Mutating a minibinder against an H-type lectin domain-containing protein

The target was an H-type lectin domain-containing protein from Rhodobacterales.

Target sequence, possibly a single domain of the protein: MKRLNSHQIGIDEGFVSLFDHWAQTTVMWDGAGERTVRATVSFDEPFAEPPTVSLSIAVLDADNESYLRLNLRTEDVTTTDFTIAADTWEDTRIARLGMRWTAIGVLVDTDELWDV

Starting minibinder sequence: HKKEELEKLKQEKFEVLDKNGNLILFVNSMKQVIRQIDEDDSEEEVRKKFKKIEDKILKKFEDDLDEKGKEKIRKKFEKNEKKVIKILRQ

Predicted structure:
């Protein structure tokens, strides 16, 4: 559990279409074996510390003739950006995957001195 | 209108393929750079700010990209750098 004190707390959020076969075919549909799509996403403004990021599936469109295999993860969460990674493997075919993300963290203190 | 043009660039996304044919998307990647741009920045200052973020991205995906993917990133950053310089000169 993350304790939130009296500091300014920021919430940033968005949607990312990771891939869409009908717009442009990808290895997630045409390929086989281990495959990964990554998206690096920038926050609207920097956090004071790397935020907590959670992912939700918003769009999932997969073949009905193979087993659905999907692993979703965050990588390299910094104060300014993070990476969504979606893995699949074996004969899985996924046509579309869209993700909603939410970041919650401490904002930069506005009275920070930088010049004098 | 400078603000509208810069805001449009902040929202840009682009994609490259890694060595295995997997996608790497860059969503709002220009936001980090453009947020740092001052209206009175010189061309040199704009170039330096773009180079910093470009190098960060190239290092992050160094092991995933072949030269073709790296060049696509460099060209995208060069194109947007020129757009920003043009916007600031208006």
């Amino acid at each position: 559990m993350k304790r939130l004190n009296s500091h300014q707390i920021g919430i940033d959020e968005g949607f990312v279409s990771l891939f869409d076969h009908w717009a442009q075919t990808t290895v997630m549909w045409d390929g086989a074996g281990e495959r990964t799509v990554r998206a690096t996403v920038s926050f609207d403004e920097p956090f004071a510390e790397p935020p907590t990021v959670s992912l939700s599936i918003a769009v999932l469109d997969a073949d009905n003739e193979s087993y659905l295999r999907l692993n979703l993860r965050t990588e390299d969460v910094t104060t300014t950006d993070f990476t969504i990674a979606a893995d699949t493997w074996e004969d899985t075919r996924i046509a579309r995957l869209g993700m909603r993300w939410t970041a919650i963290g401490v904002l930069v203190d506005t009275d920070e001195l930088w010049d004098v | 209108h400078k603000k509208e043009e810069l805001e449009k660039l902040k929202q840009e996304k682009f994609e490259v393929l890694d060595k295995n044919g997997n996608l790497i998307l860059f969503v709002n990647s220009m936001k980090q750079v453009i947020r740092q741009i001052d209206e009175d920045d010189s061309e040199e200052e704009v170039r330096k700010k773009f180079k910093k973020i470009e190098d960060k991205i190239l290092k992050k995906f160094e092991d995933d990209l072949d030269e073709k993917g790296k060049e696509k990133i460099r060209k995208k950053f060069e194109k947007n750098e020129k757009k920003v310089i043009k916007i600031l000169r208006q």

All the structures and effects described here were computed rather than measured, so they are plausible predictions that remain untested.

The first round introduced G21D, which was predicted to stabilize the complex. Gly21, in the binder's second strand, had only grazed the target's Val27, and Asp21 made no lasting contact, so the contacts did not explain the gain. This design became the template, the running best on which further mutations were made.

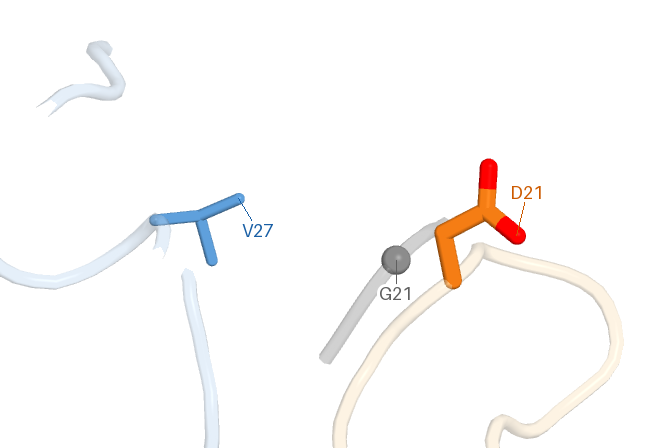
G21D near target Val27, with the old side chain in gray, the new one in orange and target residues in blue. These views use one predicted model apiece and draw its polar contacts as dashes; a bond that most other predictions lack is treated as absent in the text.

Round two combined L25D, N28R and F61Y, and was predicted to destabilize the complex severely. Binder Leu25 had rested against target Leu18 and Ala39 while pairing its backbone with Arg38 and Thr40. The binder's Asn28 and Phe61 had only brushed the target. The variant could not be placed reliably, perhaps because aspartate brought a charge into a nonpolar contact.

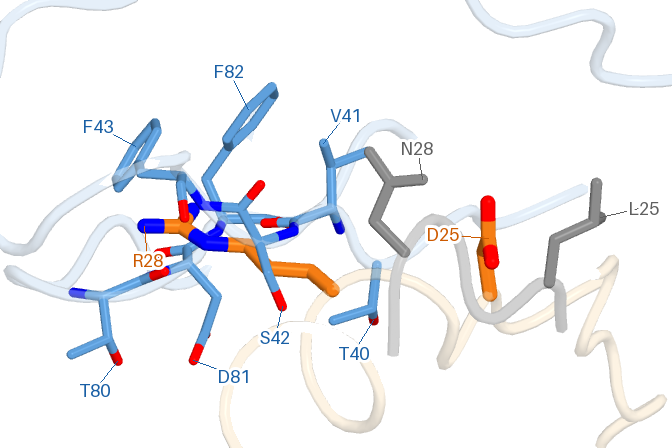
L25D and N28R overlaid on the template pose, near target Thr40, Val41 and Ser42.

D18W, L25H and Q32S came next, with a large predicted destabilization. No dependable binding arrangement remained. Polar histidine may have suited Leu25's patch poorly, and serine was probably too short to keep the hydrogen bonds from binder Gln32 to target Ser42 and Asp81. Binder Asp18 had hardly met the target.

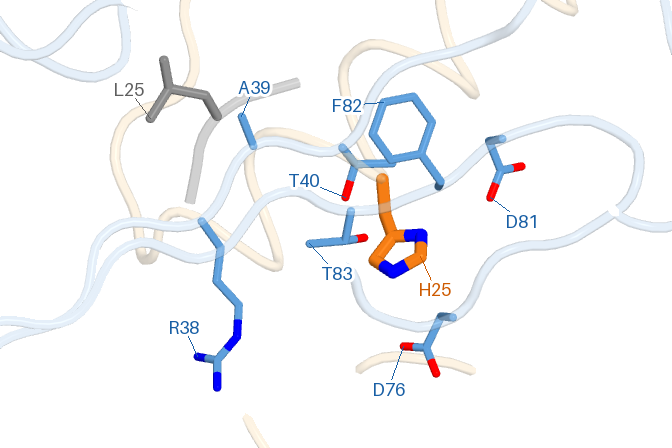
L25H on the template pose, beside target Arg38, Ala39 and Thr40.

In round four, N22G alone was predicted to destabilize the complex greatly. Binder Asn22 had leaned on target Thr36 and hydrogen-bonded to its backbone, and without it the binder's placement was uncertain. Glycine removed the side chain and presumably loosened this end of the strand as well.

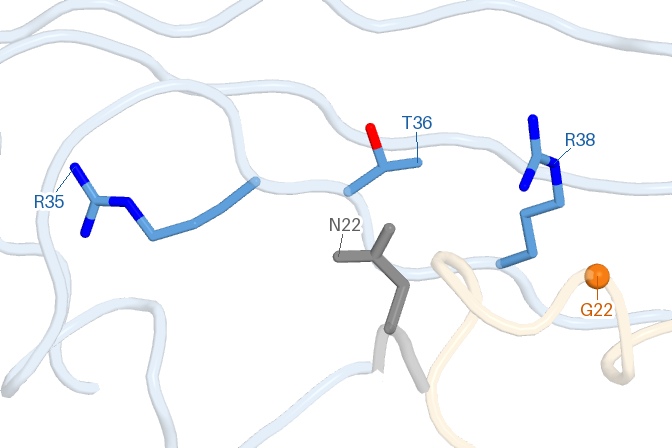
N22G on the template pose, with target Arg35, Thr36 and Arg38.

Round five tried E15Q, L25Y and V27T, and the prediction was a much less stable complex. Binder Val27 had nestled against target Val16 and Val41, its backbone paired with Thr40 and Ser42. Threonine has valine's shape but swaps a methyl for a hydroxyl, while tyrosine is bulkier than leucine. Either could explain why no clear pose emerged, as binder Glu15 had merely skimmed target Gln24.

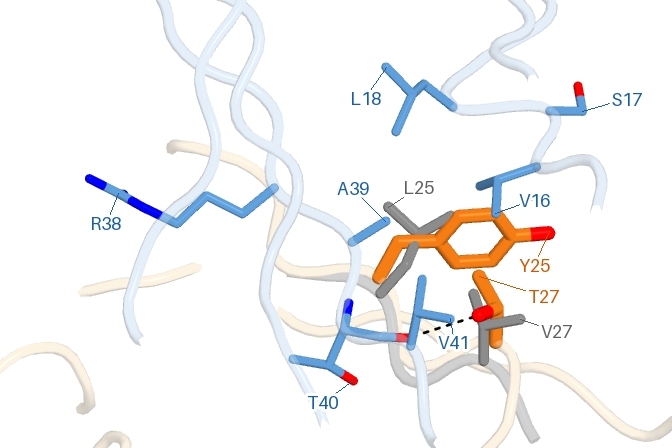
L25Y and V27T among target Val16, Leu18, Ala39 and Val41.

The single mutation I24T, in round six, was predicted to destabilize the complex sharply. Binder Ile24 had scarcely reached target Arg38, so its contacts did not account for the loss of a reliable pose. It may have supported the strand from within the binder's own fold.

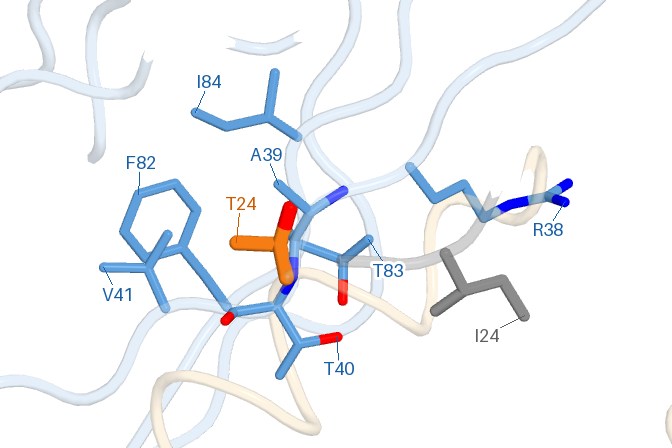
I24T on the template pose, near target Arg38, Thr40 and Thr83.

Round seven made V27L, and strong destabilization was predicted. Valine's fit against target Val16 and Val41 gave way to an uncertain placement. Since leucine is also nonpolar, greasiness was evidently not enough. The site seemed to prefer a compact side chain branched near the backbone, a shape that also favors strands.

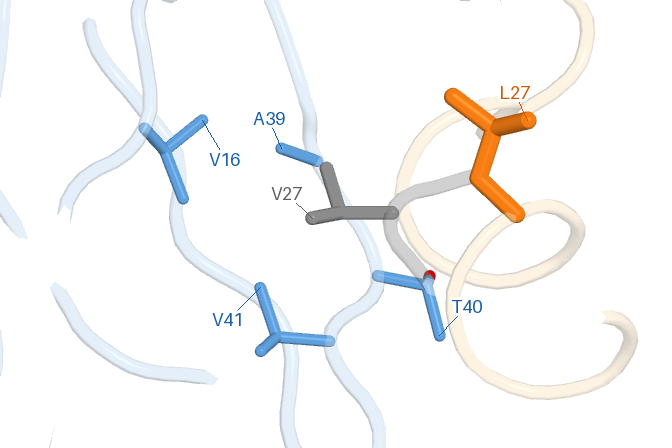
V27L on the template pose, facing target Val16 and Val41.

Together, L23A, L25P and V27N were predicted to destabilize the complex heavily in round eight. Binder Leu23 had lain against target Val37 and paired its backbone with Arg38, so all three mutations fell on strand-pairing residues. No convincing pose survived. Proline cannot donate a backbone hydrogen bond, and alanine and asparagine offer less nonpolar surface, so each could have contributed.

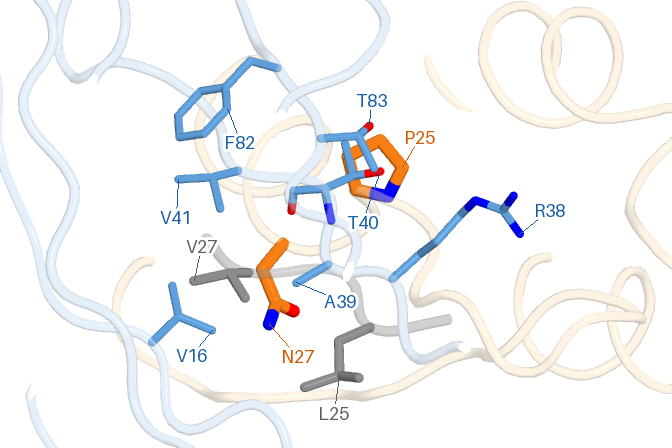
L25P and V27N on the template pose, along target Arg38 to Val41.

Round nine brought N22E, L23Q and L25I, and predicted stability fell steeply. The original residues had contacted target Thr36, Val37, Leu18 and Ala39, but the variant found no trustworthy position. Isoleucine kept position 25 nonpolar, though its effect could not be separated from the added charge and polarity nearby.

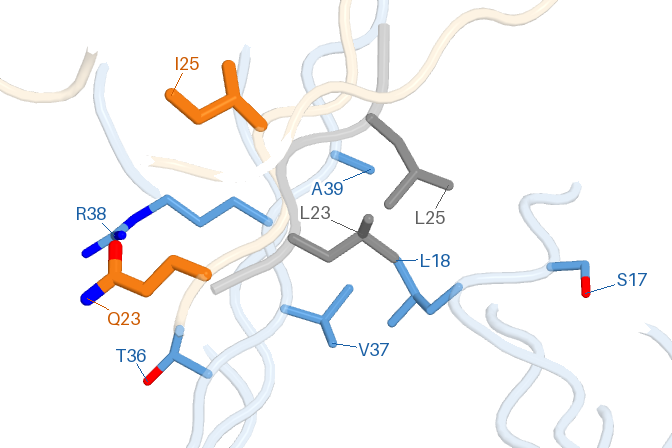
L25I and L23Q on the template pose, near target Leu18, Val37 and Ala39.

With V27T, I53K and F61Y, round ten was predicted to destabilize the complex substantially. The binder's position became unclear. Threonine may have set a hydroxyl against target Val16 and Val41, while lysine, replacing an isoleucine with no regular target contact, may have disturbed the binder's fold. The template still carried only G21D.

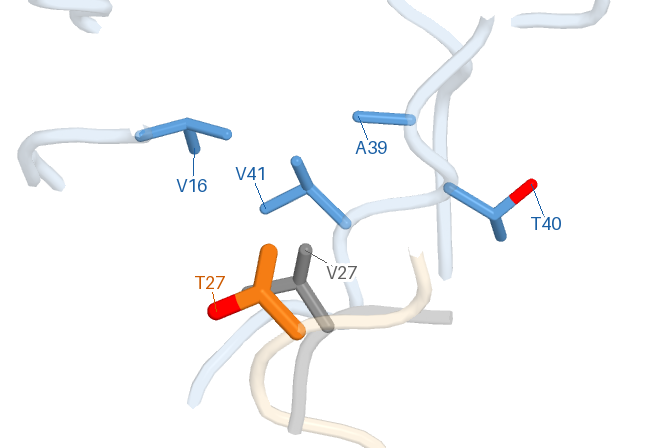
V27T beside target Val16 and Val41.

Round eleven combined Q36I, K52E and F61Y, and was predicted to stabilize the complex greatly. Where binder Phe61 had just grazed target Thr40, Tyr61 hydrogen-bonded to it. Binder Lys60 also switched its salt bridge from target Asp81 to Asp76, while positions 36 and 52 made no lasting contact before or after. The new hydroxyl was a plausible contributor, although F61Y was never tested alone, and its earlier appearances may have been spoiled by the accompanying mutations. All three joined the template.

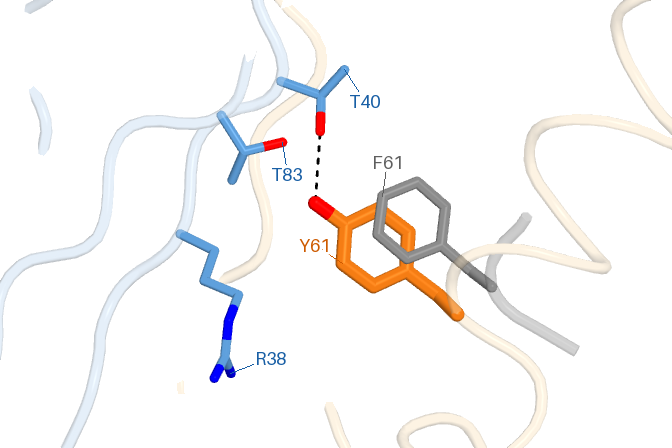
F61Y with target Arg38, Thr40 and Thr83.

Q11N, I57V and D64E followed, and were predicted to destabilize the complex markedly. Binder Asp64 had lightly touched target Arg38, whereas Glu64 held no contact, and the other two positions had none either way. That small difference did not explain so large a loss.

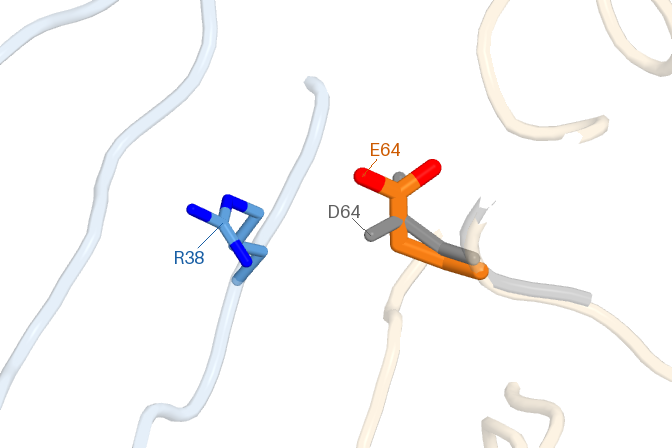
D64E near target Arg38.

In round thirteen, M30L, K76Q and K82E left the predicted stability essentially unchanged. None of these binder helix positions engaged the target consistently, before or after, and the template was kept.

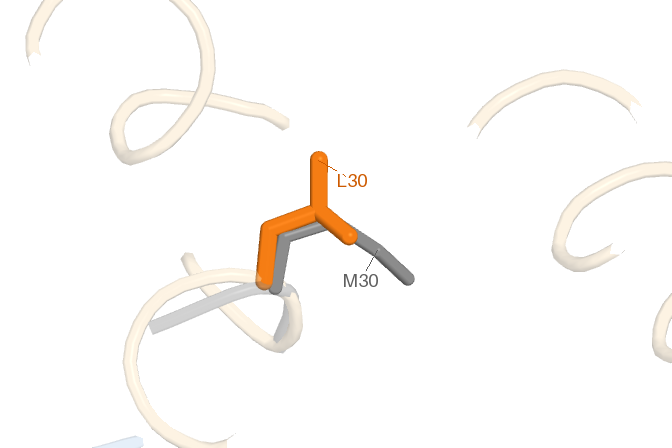
M30L, with no target residue near enough to draw.

For L25D, V27T and I85L, in round fourteen, the model predicted severe destabilization. The binder could not be positioned with confidence. Its Ile85 had lain outside the interface, so the likelier cause was offering polar groups to target Leu18, Ala39, Val16 and Val41.

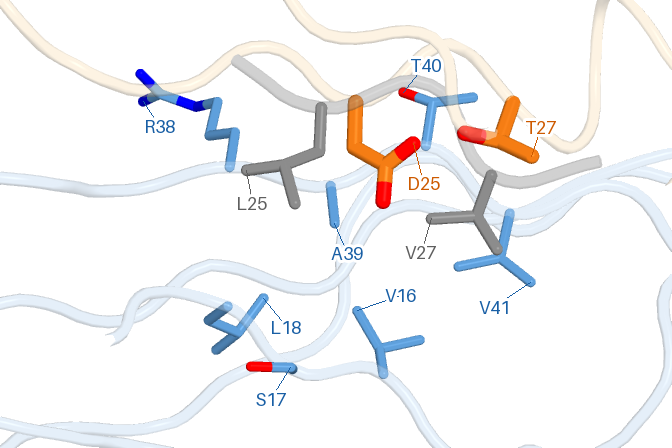
L25D and V27T on the template pose, facing target Val16, Leu18, Ala39 and Val41.

Round fifteen introduced L23N, K56H and K60N, which were predicted to destabilize the complex strongly. Binder Lys56 and Lys60 had formed salt bridges to target Asp81 and Asp76 and hydrogen bonds to Thr80 and Thr83, respectively. No secure pose remained. The shorter, largely neutral replacements probably could not serve that acidic patch, and asparagine was a poor substitute for leucine against target Val37.

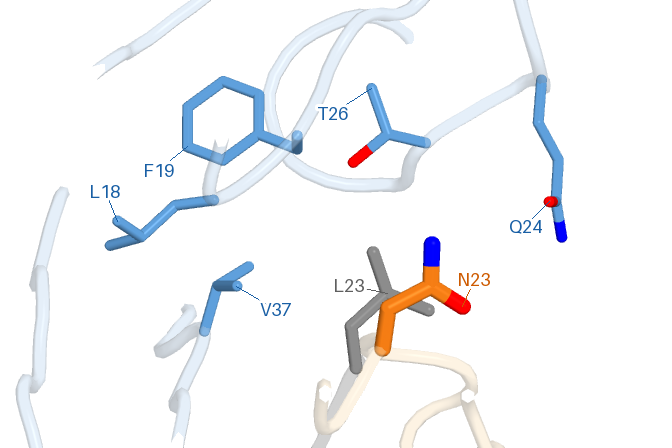
L23N near target Leu18, Phe19 and Val37.

Round sixteen tried K10N, M30L and E81A, which were predicted to stabilize the complex. None of these binder positions held a target contact before or after, yet new packing appeared elsewhere: binder Leu23 on target Phe19, Lys60 on target Thr83, and Tyr61 on target Arg38. The binder may have settled slightly differently, though no single mutation could be credited. This design became the template.

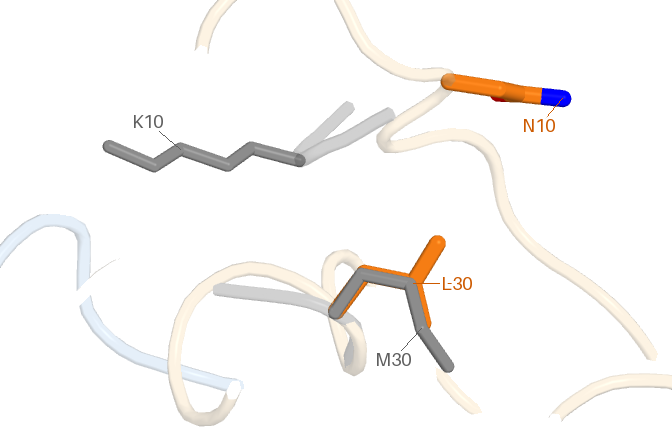
K10N and M30L, with the old binder overlaid on the new pose and no target residue near enough to draw.

I24E, L25H and N28H, in round seventeen, gave a large predicted destabilization. Leu25's packing against target Leu18 and Ala39, and the other two residues' glancing contacts, gave way to an unresolved pose. Making two adjacent nonpolar strand residues polar may have harmed both fold and interface.

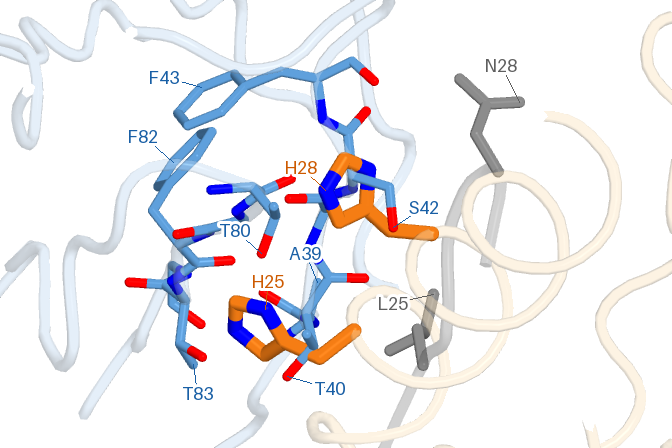
L25H and N28H on the template pose, along target Ala39 to Phe43.

Round eighteen made Q32M, K56I and Y61H, and was predicted to destabilize the complex greatly. Binder Met32 traded glutamine's hydrogen bonds to target Ser42 and Asp81 for packing against Phe43, Pro46 and Thr80. Binder Ile56 lost lysine's salt bridge and hydrogen bond, and His61 kept the bond to target Thr40 but not the packing on Arg38. The binder shifted, parting its Asn22 from target Thr36 and its Leu23 from target Phe19. The new nonpolar contacts apparently could not repay these losses.

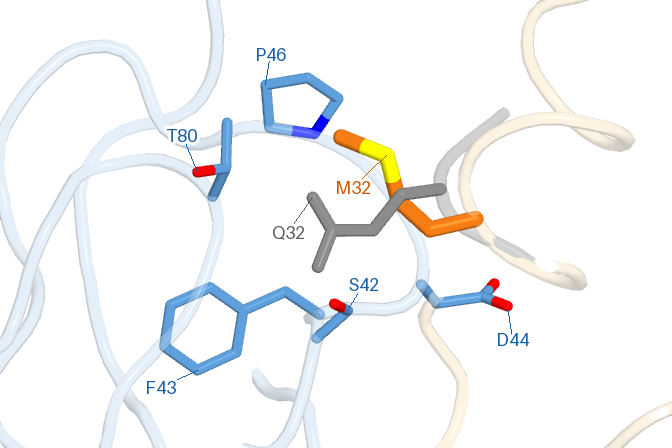
Q32M near target Phe43, Pro46 and Thr80, with the old binder overlaid on the new pose.

The best design was therefore the template from round sixteen, carrying K10N, G21D, M30L, Q36I, K52E, F61Y and E81A. It was predicted to form a far more stable complex than the starting design.

Its sequence was: HKKEELEKLNQEKFEVLDKNDNLILFVNSLKQVIRIIDEDDSEEEVRKKFKEIEDKILKKYEDDLDEKGKEKIRKKFEKNAKKVIKILRQ

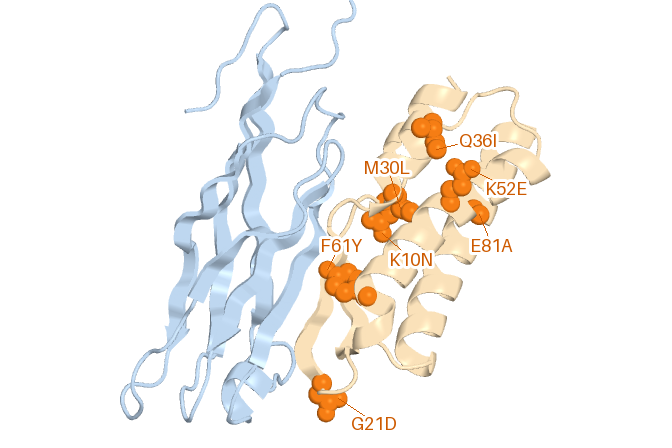
The whole final complex, with the target in pale blue, the binder in pale orange and the mutated side chains as orange spheres.

Overall, the predictions favored a binder strand paired with the target's backbone at Arg38, Thr40 and Ser42. Along it, they favored Asn22 hydrogen-bonding to target Thr36, Leu23 against target Phe19 and Val37, Leu25 against target Leu18 and Ala39, and a compact Val27 against target Val16 and Val41, with nonpolar Ile24 retained. Single mutations supported positions 22, 24 and 27, while the evidence for 23 and 25 came from combinations.

On the binder's helices, the predictions favored polar partners: Gln32 for target Ser42 and Asp81, Lys56 and Lys60 for target Asp81 and Asp76, and Tyr61 for target Thr40 and Arg38. Binder Lys31 and Arg35 engaged target Asp44, and binder Lys13 reached the backbone of target Ser17, but these were never varied. The changes to avoid were polar residues or proline at the strand's nonpolar positions, glycine at 22, extra bulk at 27, and giving up the helices' salt bridges and hydrogen bonds for nonpolar contact.